Design review of a minibinder against the SUMO ligase NSE2

The binder covered a largely helical surface of the E3 SUMO-protein ligase NSE2 from Satyrini, formed by the target's N-terminal helices and a helix near its C-terminus. The 63-residue starting design laid its first helix along the N-terminal part, while its second helix reached across to the C-terminal part.

Target sequence: MADLEELRKQCLASLYLCTDNALKYLDEERDSELELLKNCVREYCAMEAKQGYEAEALVRAKRDIDASNLDSLDEKFNAHFNSLLAQRPPNIDNHPAVREFDKRVRNGLKKPAQNLDESDIAITETQETYVDAITKMLIKDPVRNTMCGHVYERSAILAHIKSRTRVRCPVMGCVNREPMQISHLVEDEEIRLRIAQQSAATNNQSIMDLSEIDSQ

Starting binder sequence: MEYLKYFPLFLPIIKSQIKIIKKAKKNNGKNAEKYSKLIDFYPKQYIDFEKKVPKLVKKELKK

A model of the two together, with the target as the first chain:
């Protein structure tokens, strides 16, 4: 279940990266591609809601079962599932994933594609290179600080936190004054994907690196 | 096997990524090699994703 949650996060990360690319690179085909992507995120949200109702229906069906009626479990499950769906139709368009998609589209349309006649500049707006503030090297294993949003190399920031008491975010100009805690550092699949994509765009080693990462 | 439903969502996203970057390559020949590397990256990303799902499902079912 935790591993399947990681795969769900990979799908959403790819969707948002694709949305950003559509906003940067497309003109006449942009609206149709954005509609396709919105349908994808809506299907994701519908599937998530269905799985939630299935879990609840199973709990309710198990309450209805005793030794005398075990054969009716499937029937009771379906009855509870259909009742939950009827009582609480999912609100797909208010789901946080759909709201995040709409936010990115809204923000991307406010900033028109930079210099349509000079498309090279659009590449420079894609993302800054992820460079760690402590090591000054490209980040390979990122973690994100939920308190300020900054991204670090995992080994470097863990050593930084452990080396002293009450350390703050090492990024220049960070306004977060709270001492860092390891519990504030999270995985961010979208950042991982952006790093992998940028590494692939500058060399072809990402194919071999993926193979080496999966070696077990 | 409800867990396998995530596969259909990932493939259309990857196809869209390839389509978009092919368009960017056509419109910006200056960065053609960079875009060609991205076009090759996305299918391998999908293949790696697909390999993970069957193993994860089988592992969870055995527990």
């Amino acid at each position: 279940m935790a591993d399947l949650e990681e795969l769900r996060k990979q799908c959403l990360a790819s969707l948002y990266l694709c949305t950003d690319n559509a906003l940067k690179y497309l003109d006449e085909e942009r609206d149709s591609e954005l509609e396709l992507l919105k349908n994808c995120v809506r299907e994701y949200c519908a599937m998530e809601a269905k799985q939630g109702y299935e879990a609840e229906a199973l709990v309710r069906a198990k309450r209805d079962i005793d030794a005398s009626n075990l054969d009716s479990l499937d029937e009771k499950f379906n009855a509870h599932f259909n009742s939950l769906l009827a009582q609480r139709p999912p609100n797909i368009d208010n789901h946080p994933a759909v709201r995040e998609f709409d936010k990115r589209v809204r923000n991307g349309l406010k900033k028109p594609a930079q210099n349509l006649d000079e498309s090279d500049i659009a590449i420079t707006e894609t993302q800054e290179t992820y460079v760690d503030a402590i090591t000054k090297m490209l980040i390979k294993d990122p973690v994100r600080n939920t308190m300020c949003g900054h991204v670090y190399e995992r080994s470097a920031i863990l050593a930084h936190i452990k080396s002293r008491t009450r350390v703050r975010c090492p990024v220049m100009g960070c306004v977060n004054r709270e001492p860092m805690q390891i519990s504030h550092l999270v995985e961010d699949e979208e950042i991982r994907l952006r790093i992998a994509q940028q590494s692939a765009a500058t060399n072809n080693q990402s194919i071999m690196d993926l193979s080496e990462i999966d070696s077990q | 096997m409800e867990y396998l439903k995530y596969f259909p969502l990932f493939l259309p996203i990857i196809k869209s990524q390839i389509k978009i970057i092919k368009k960017a390559k056509k419109n910006n020949g200056k960065n053609a090699e960079k875009y060609s590397k991205l076009i090759d990256f996305y299918p391998k990303q999908y293949i790696d994703f697909e390999k993970k799902v069957p193993k994860l499902v089988k592992k969870e079912l055995k527990k």

All structures and binding changes here came from computational prediction, and none was measured. Each step applied a pair of substitutions to the baseline, the best design up to that point.

Step 1 made K19L and Y42W. Binder K19, in the first helix, had formed a salt bridge with target E33, and Y42, in the second, had hydrogen-bonded to target Q197. The predicted consequence for complex formation was a loss. W42 kept that bond and added packing on target L17 and L193, but L19 could only rest against E33. Losing the charge pair may have outweighed the added packing.

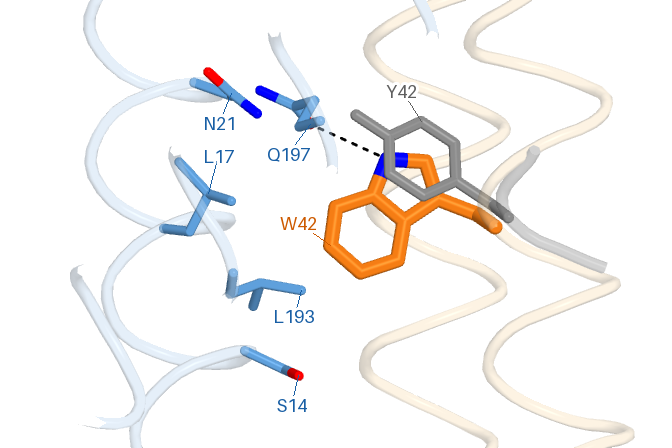
Y42W beside target L17, L193 and Q197, with the old side chain gray, the new one orange and target residues blue. Only one of the repeated predictions is pictured each time, with dashes for its possible hydrogen bonds; some don't hold up in repeat predictions, and the text doesn't count them.

Step 2 modified the binder through K5V and K37Y. K5 had lain against target M47, near the like-charged K50, and K37 against target A201 and N203. Predicted affinity fell sharply. V5 hardly reached M47, and Y37 lay on target N204 and I207 instead. Both positions gave up their original packing, so either could have been responsible.

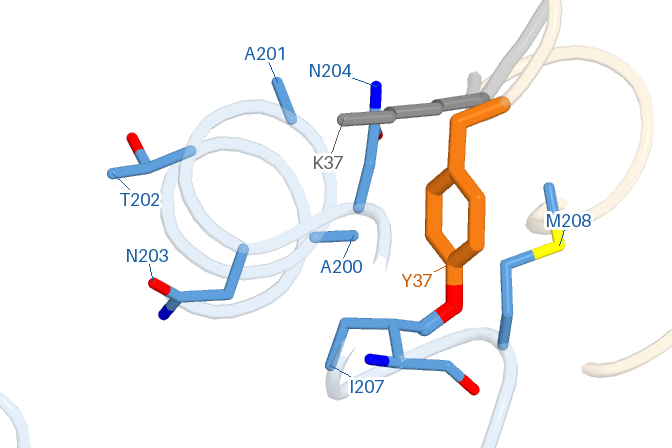
K37Y with target A201, N203, N204 and I207.

Step 3 introduced S16M, at a serine hydrogen-bonded to target E33, and Y35Q, at a tyrosine resting on target Y25. Predicted affinity afterward was greatly reduced. M16 reached target C18, L36 and L37, while Q35 only grazed Y25. The new hydrophobic contacts apparently did not repay the loss of a hydrogen bond and an aromatic pairing.

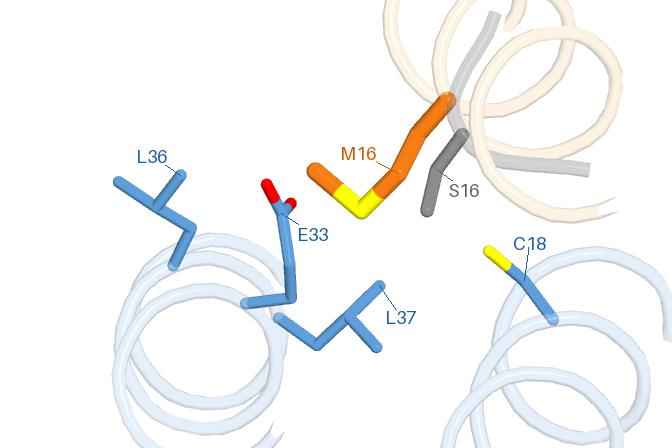
S16M among target C18, E33, L36 and L37.

Step 4 combined K37R and Y42S, replacing the lysine against target A201 and N203 and the tyrosine bonded to target Q197. The computed result was a large loss. The complex could not be placed reliably, leaving no new contacts to interpret. Serine is probably too short to stand in for tyrosine here, though arginine's broader head may also have mattered.

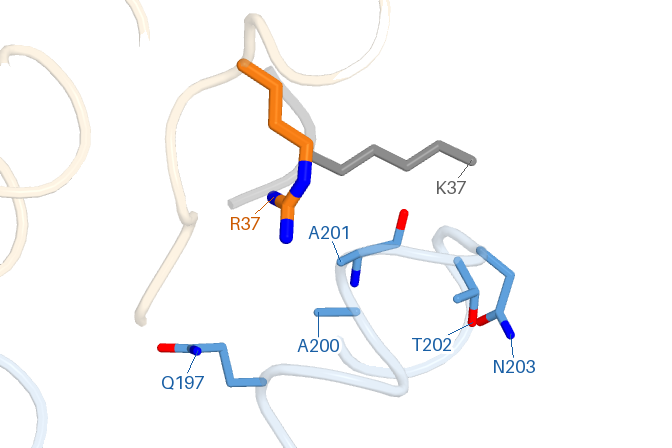
K37R near target A201 and N203, with the variant laid onto the earlier design's pose.

Step 5 brought in Q17Y and L56Y. Q17 had touched target C18 and hydrogen-bonded to N21, while L56, in the third helix, had covered target D3, L4 and L7. Modelled affinity dropped steeply, and again no trustworthy arrangement emerged. A bulky ring may have crowded either site, but that remained conjecture.

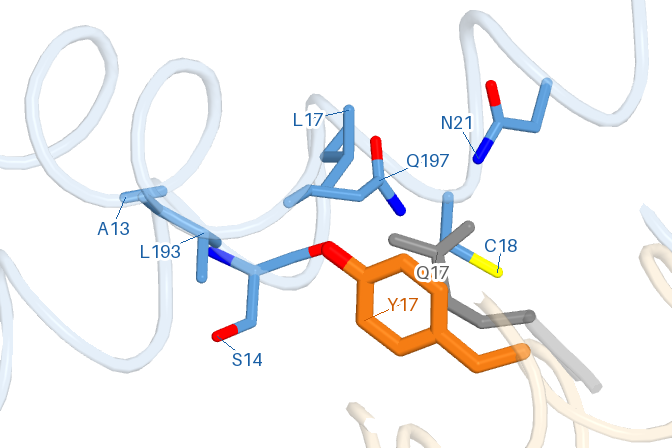
Q17Y near target S14, C18 and N21.

Step 6 made Y6I and I21L. Y6 had lain against target R8 and M47 and hydrogen-bonded to Q51, and I21 had touched target Y25. Predicted affinity was essentially unchanged, and the baseline was kept. I6 preserved the packing without the hydrogen bond, L21 drifted off Y25, and binder I13 picked up target C40. Hydrophobic contact seemed sufficient at position 6 in this setting.

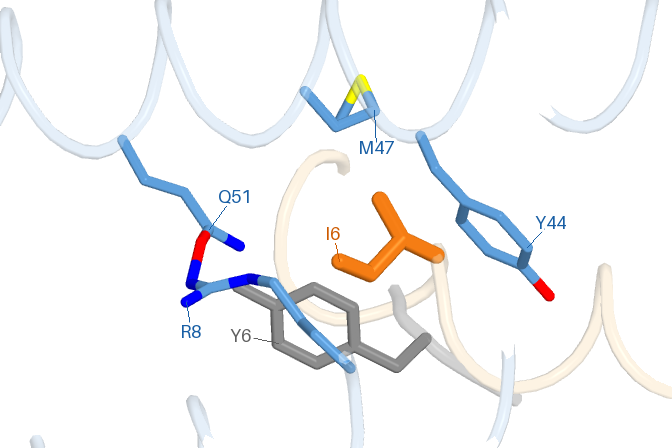
Y6I with target R8, Y44, M47 and Q51.

Step 7 paired L38V and F41V in the second helix. L38 had sat on target Q197 and A201, and F41 had spanned L193, A196, Q197 and A200. The prediction for complex formation was a heavy loss. V38 kept its partners, but V41 reached only Q197. Small alanines leave a shallow patch that a ring can cover, so losing the phenylalanine was the likelier cause, although valine also favors helices less than either original residue.

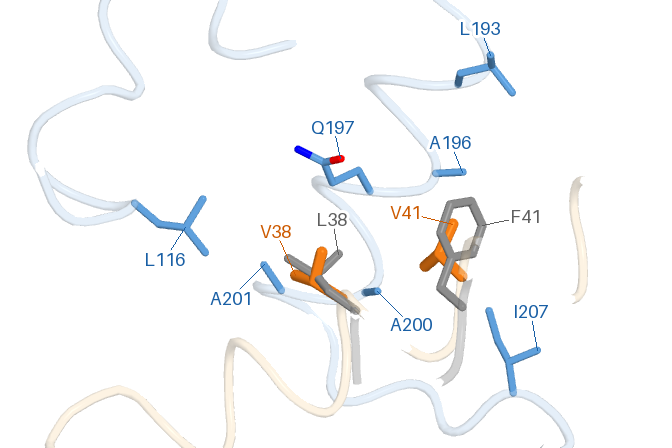
F41V and L38V against target L193, A196, Q197, A200 and A201.

Step 8 modified the binder through P12K and Q45E. P12, in the first helix, had only brushed target C40, and Q45, in the second, had been just within reach of target S14 and L193. Predicted affinity rose, and both substitutions entered the baseline. K12 lay against C40 and formed a salt bridge with target E43, while E45 settled on L193. The charge pair and tighter packing plausibly helped, as might removing a proline from a helix.

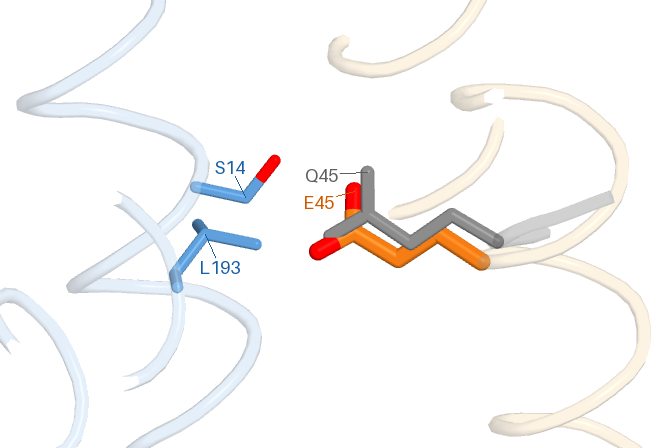
Q45E beside target S14 and L193.

Step 9 introduced E2Y and Y35L. Binder E2 had touched target L4 and Q51, close to the like-charged E54, and Y35 had rested on target Y25. Predicted affinity was reduced. Y2 removed the repulsion and packed against L4, Q51 and E54, but L35 scarcely met Y25. Glutamine had loosened the same contact, suggesting that position 35 benefited from its ring.

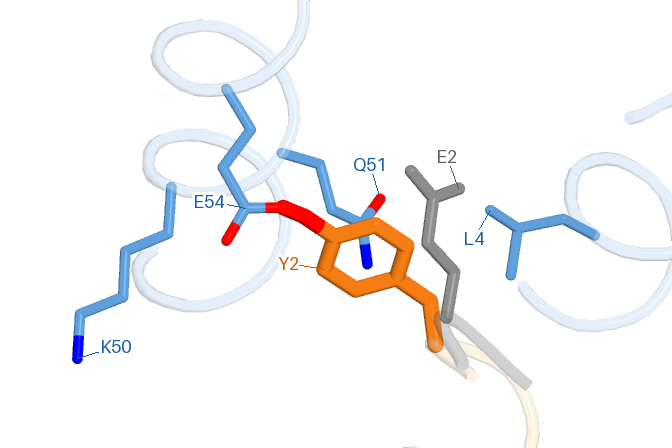
E2Y with target L4, Q51 and E54.

Step 10 made K5E and N28D. Binder K5 had sat near the positive charge of target K50, while N28, in a loop, had no lasting contact. The predicted consequence was a gain, and both were carried forward. E5 formed a salt bridge with K50 and a hydrogen bond with target Q51, whereas D28 stayed off the interface. Turning repulsion into attraction was the likeliest explanation, though a longer-range effect of D28 could not be excluded.

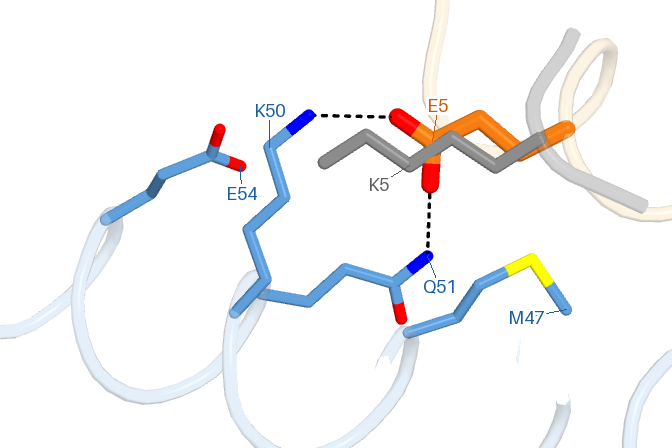
K5E with target M47, K50, Q51 and E54.

Step 11 changed the second helix through E33K and K37G. Binder E33 had no persistent partner on the target, and K37 had leaned on target A201. Predicted affinity fell a long way. The binder shifted, K33 hydrogen-bonded to target N204, and G37 barely met Q197 and A200. Glycine removes side-chain packing and tends to destabilize helices, either of which could have unsettled the fit.

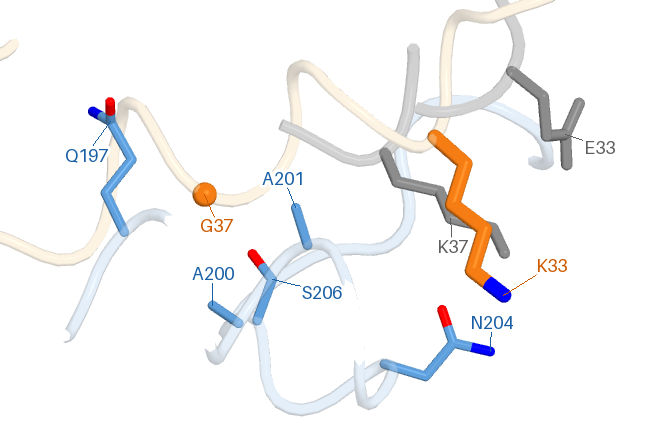
K37G and E33K near target A200, A201 and N204, with the old binder laid onto the new pose.

Step 12 introduced Y3F, at a ring lying on target L4 and L7, and P43K, at a proline with no regular target contact. Computed affinity was about the same, and neither was adopted. F3 retained only L7, K43 reached target I213, and binder K59 paired with target D3. These small exchanges at the periphery may have cancelled out.

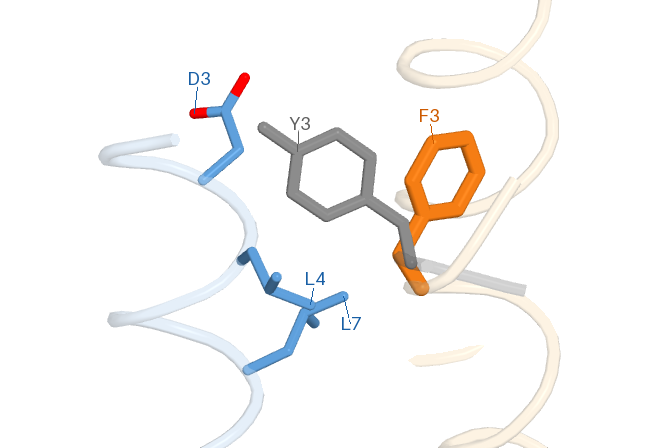
Y3F beside target D3, L4 and L7.

Step 13 combined K37G and E50K. K37 had touched target A201, while binder E50 had not engaged the target. The modelled consequence was a large loss. The binder again shifted, G37 only skimmed target A200, and the new K50 found no partner. Binder K34 also left target A201, and F49 left C11. The recurrence cast suspicion on glycine, but both glycine variants also swapped an acid for a base.

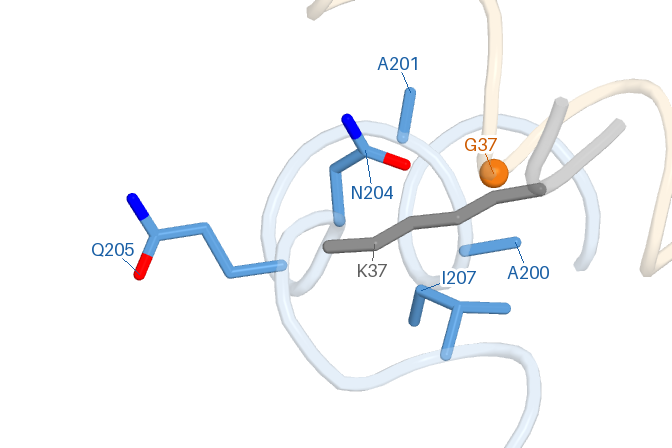
K37G near target A200, A201 and N204.

Step 14 modified the binder through E2A and K34Y. E2 had touched target L4 and Q51 near the like-charged E54, and K34 had lain on target A201. Predicted affinity held roughly steady, so the baseline stood. A2 and Y34 kept the same packing partners, suggesting that these positions were permissive and that the repulsion from E54 mattered little.

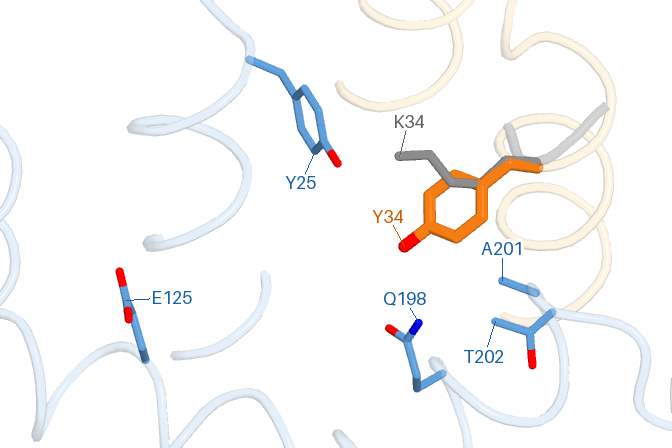
K34Y with target Y25, Q198, A201 and T202.

Step 15 made E33K and D40N, replacing two acidic residues of the binder's second helix that had no stable target contact. Predicted affinity was strongly reduced. Neither new residue engaged the target, yet the binder moved, with Y3 leaving target L4 and F10 exchanging target S14 for L7. Local contacts did not explain this. The loss of negative charge may have altered the binder's own structure or its long-range attraction to the target.

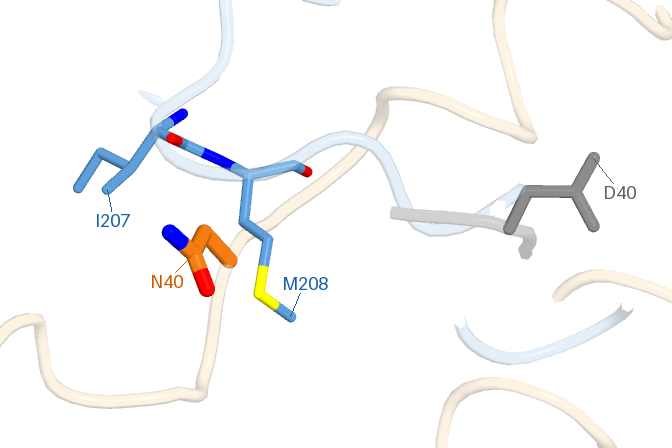
D40N near target I207 and M208, with the old binder laid onto the new pose.

Step 16 paired I20H and K52Y. I20 had nestled among target N21, A22, Y25, L26 and E33, while K52, in the second helix, had lain on target L7 and hydrogen-bonded to Q10. The predicted result was a severe loss. H20 hydrogen-bonded to target E33 and the C18 backbone but left Y25, and Y52 lost its hold on the target. A polar ring may have suited this partly hydrophobic pocket poorly, though the contacts lost at position 52 were an equally possible cause.

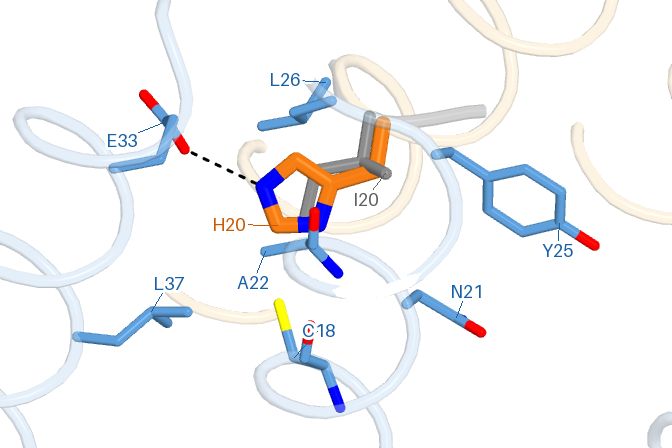
I20H among target C18, N21, A22, Y25, L26 and E33.

Step 17 introduced Y6K and Y42Q. Y6 had by then packed among target L4, R8, C11, Y44 and M47, with hydrogen bonds to R8 and Q51, and Y42 had bonded to target N21 and Q197. Expected affinity fell sharply, and no dependable complex was obtained. Unlike the tolerated isoleucine, lysine would bring a positive charge beside R8. Glutamine, like serine earlier, removed the ring at position 42, so either substitution might have been to blame.

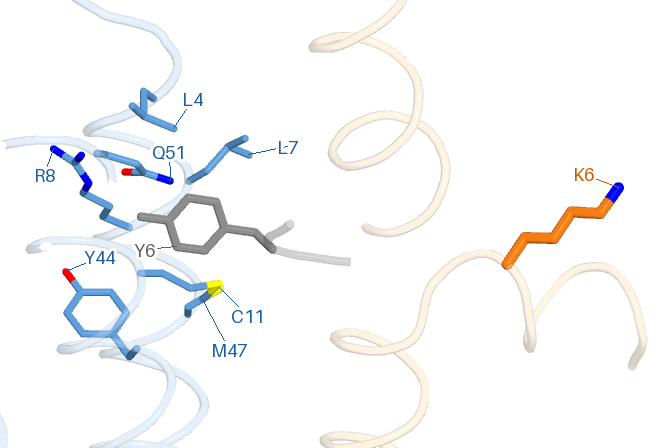
Y6K near target R8, Y44, M47 and Q51, with the variant laid onto the earlier design's pose.

The best design overall was the baseline from step 10, carrying K5E, P12K, N28D and Q45E. Its predicted binding was far better than that of the starting design, and its interface was modelled with confidence.

Final binder sequence: MEYLEYFPLFLKIIKSQIKIIKKAKKNDGKNAEKYSKLIDFYPKEYIDFEKKVPKLVKKELKK

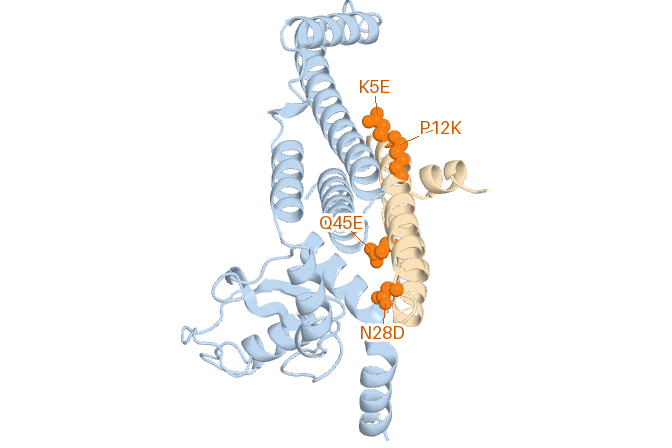
The whole final complex, with the target pale blue, the binder pale orange and side chains that differ from the start as orange spheres.

The predictions favored hydrophobic packing bordered by complementary charges, although paired substitutions left individual contributions uncertain. On the N-terminal surface, binder Y6, L9, F10, I13 and F49 covered a strip including target L7, C11, L15, Y44 and M47, with isoleucine also tolerated at position 6. Further along, the favored designs had a hydrophobic I20 beside target A22 and L26, an aromatic Y35 on Y25, and polar S16 and Q17 bonding to target E33 and N21. At the target's C-terminal helix, they kept L38, the broad ring of F41, and Y42 bridging target N21 and Q197.

Around this core, the predictions favored an acid at binder position 5 facing target K50, a lysine at 12 facing E43, and an acid at 45, which paired with target R192 in the final model. Lysines stayed at 19, opposite target E33, at 37, against A201, and at 52, by L7 and Q10. Binder positions 2, 3, 21, 34 and 43 accepted some variation. The changes to avoid, on this computed evidence, were shrinking the rings at 35, 41 or 42, placing glycine at 37, and removing the second helix's acids at 33, 40 or 50, even though they made no steady contact with the target.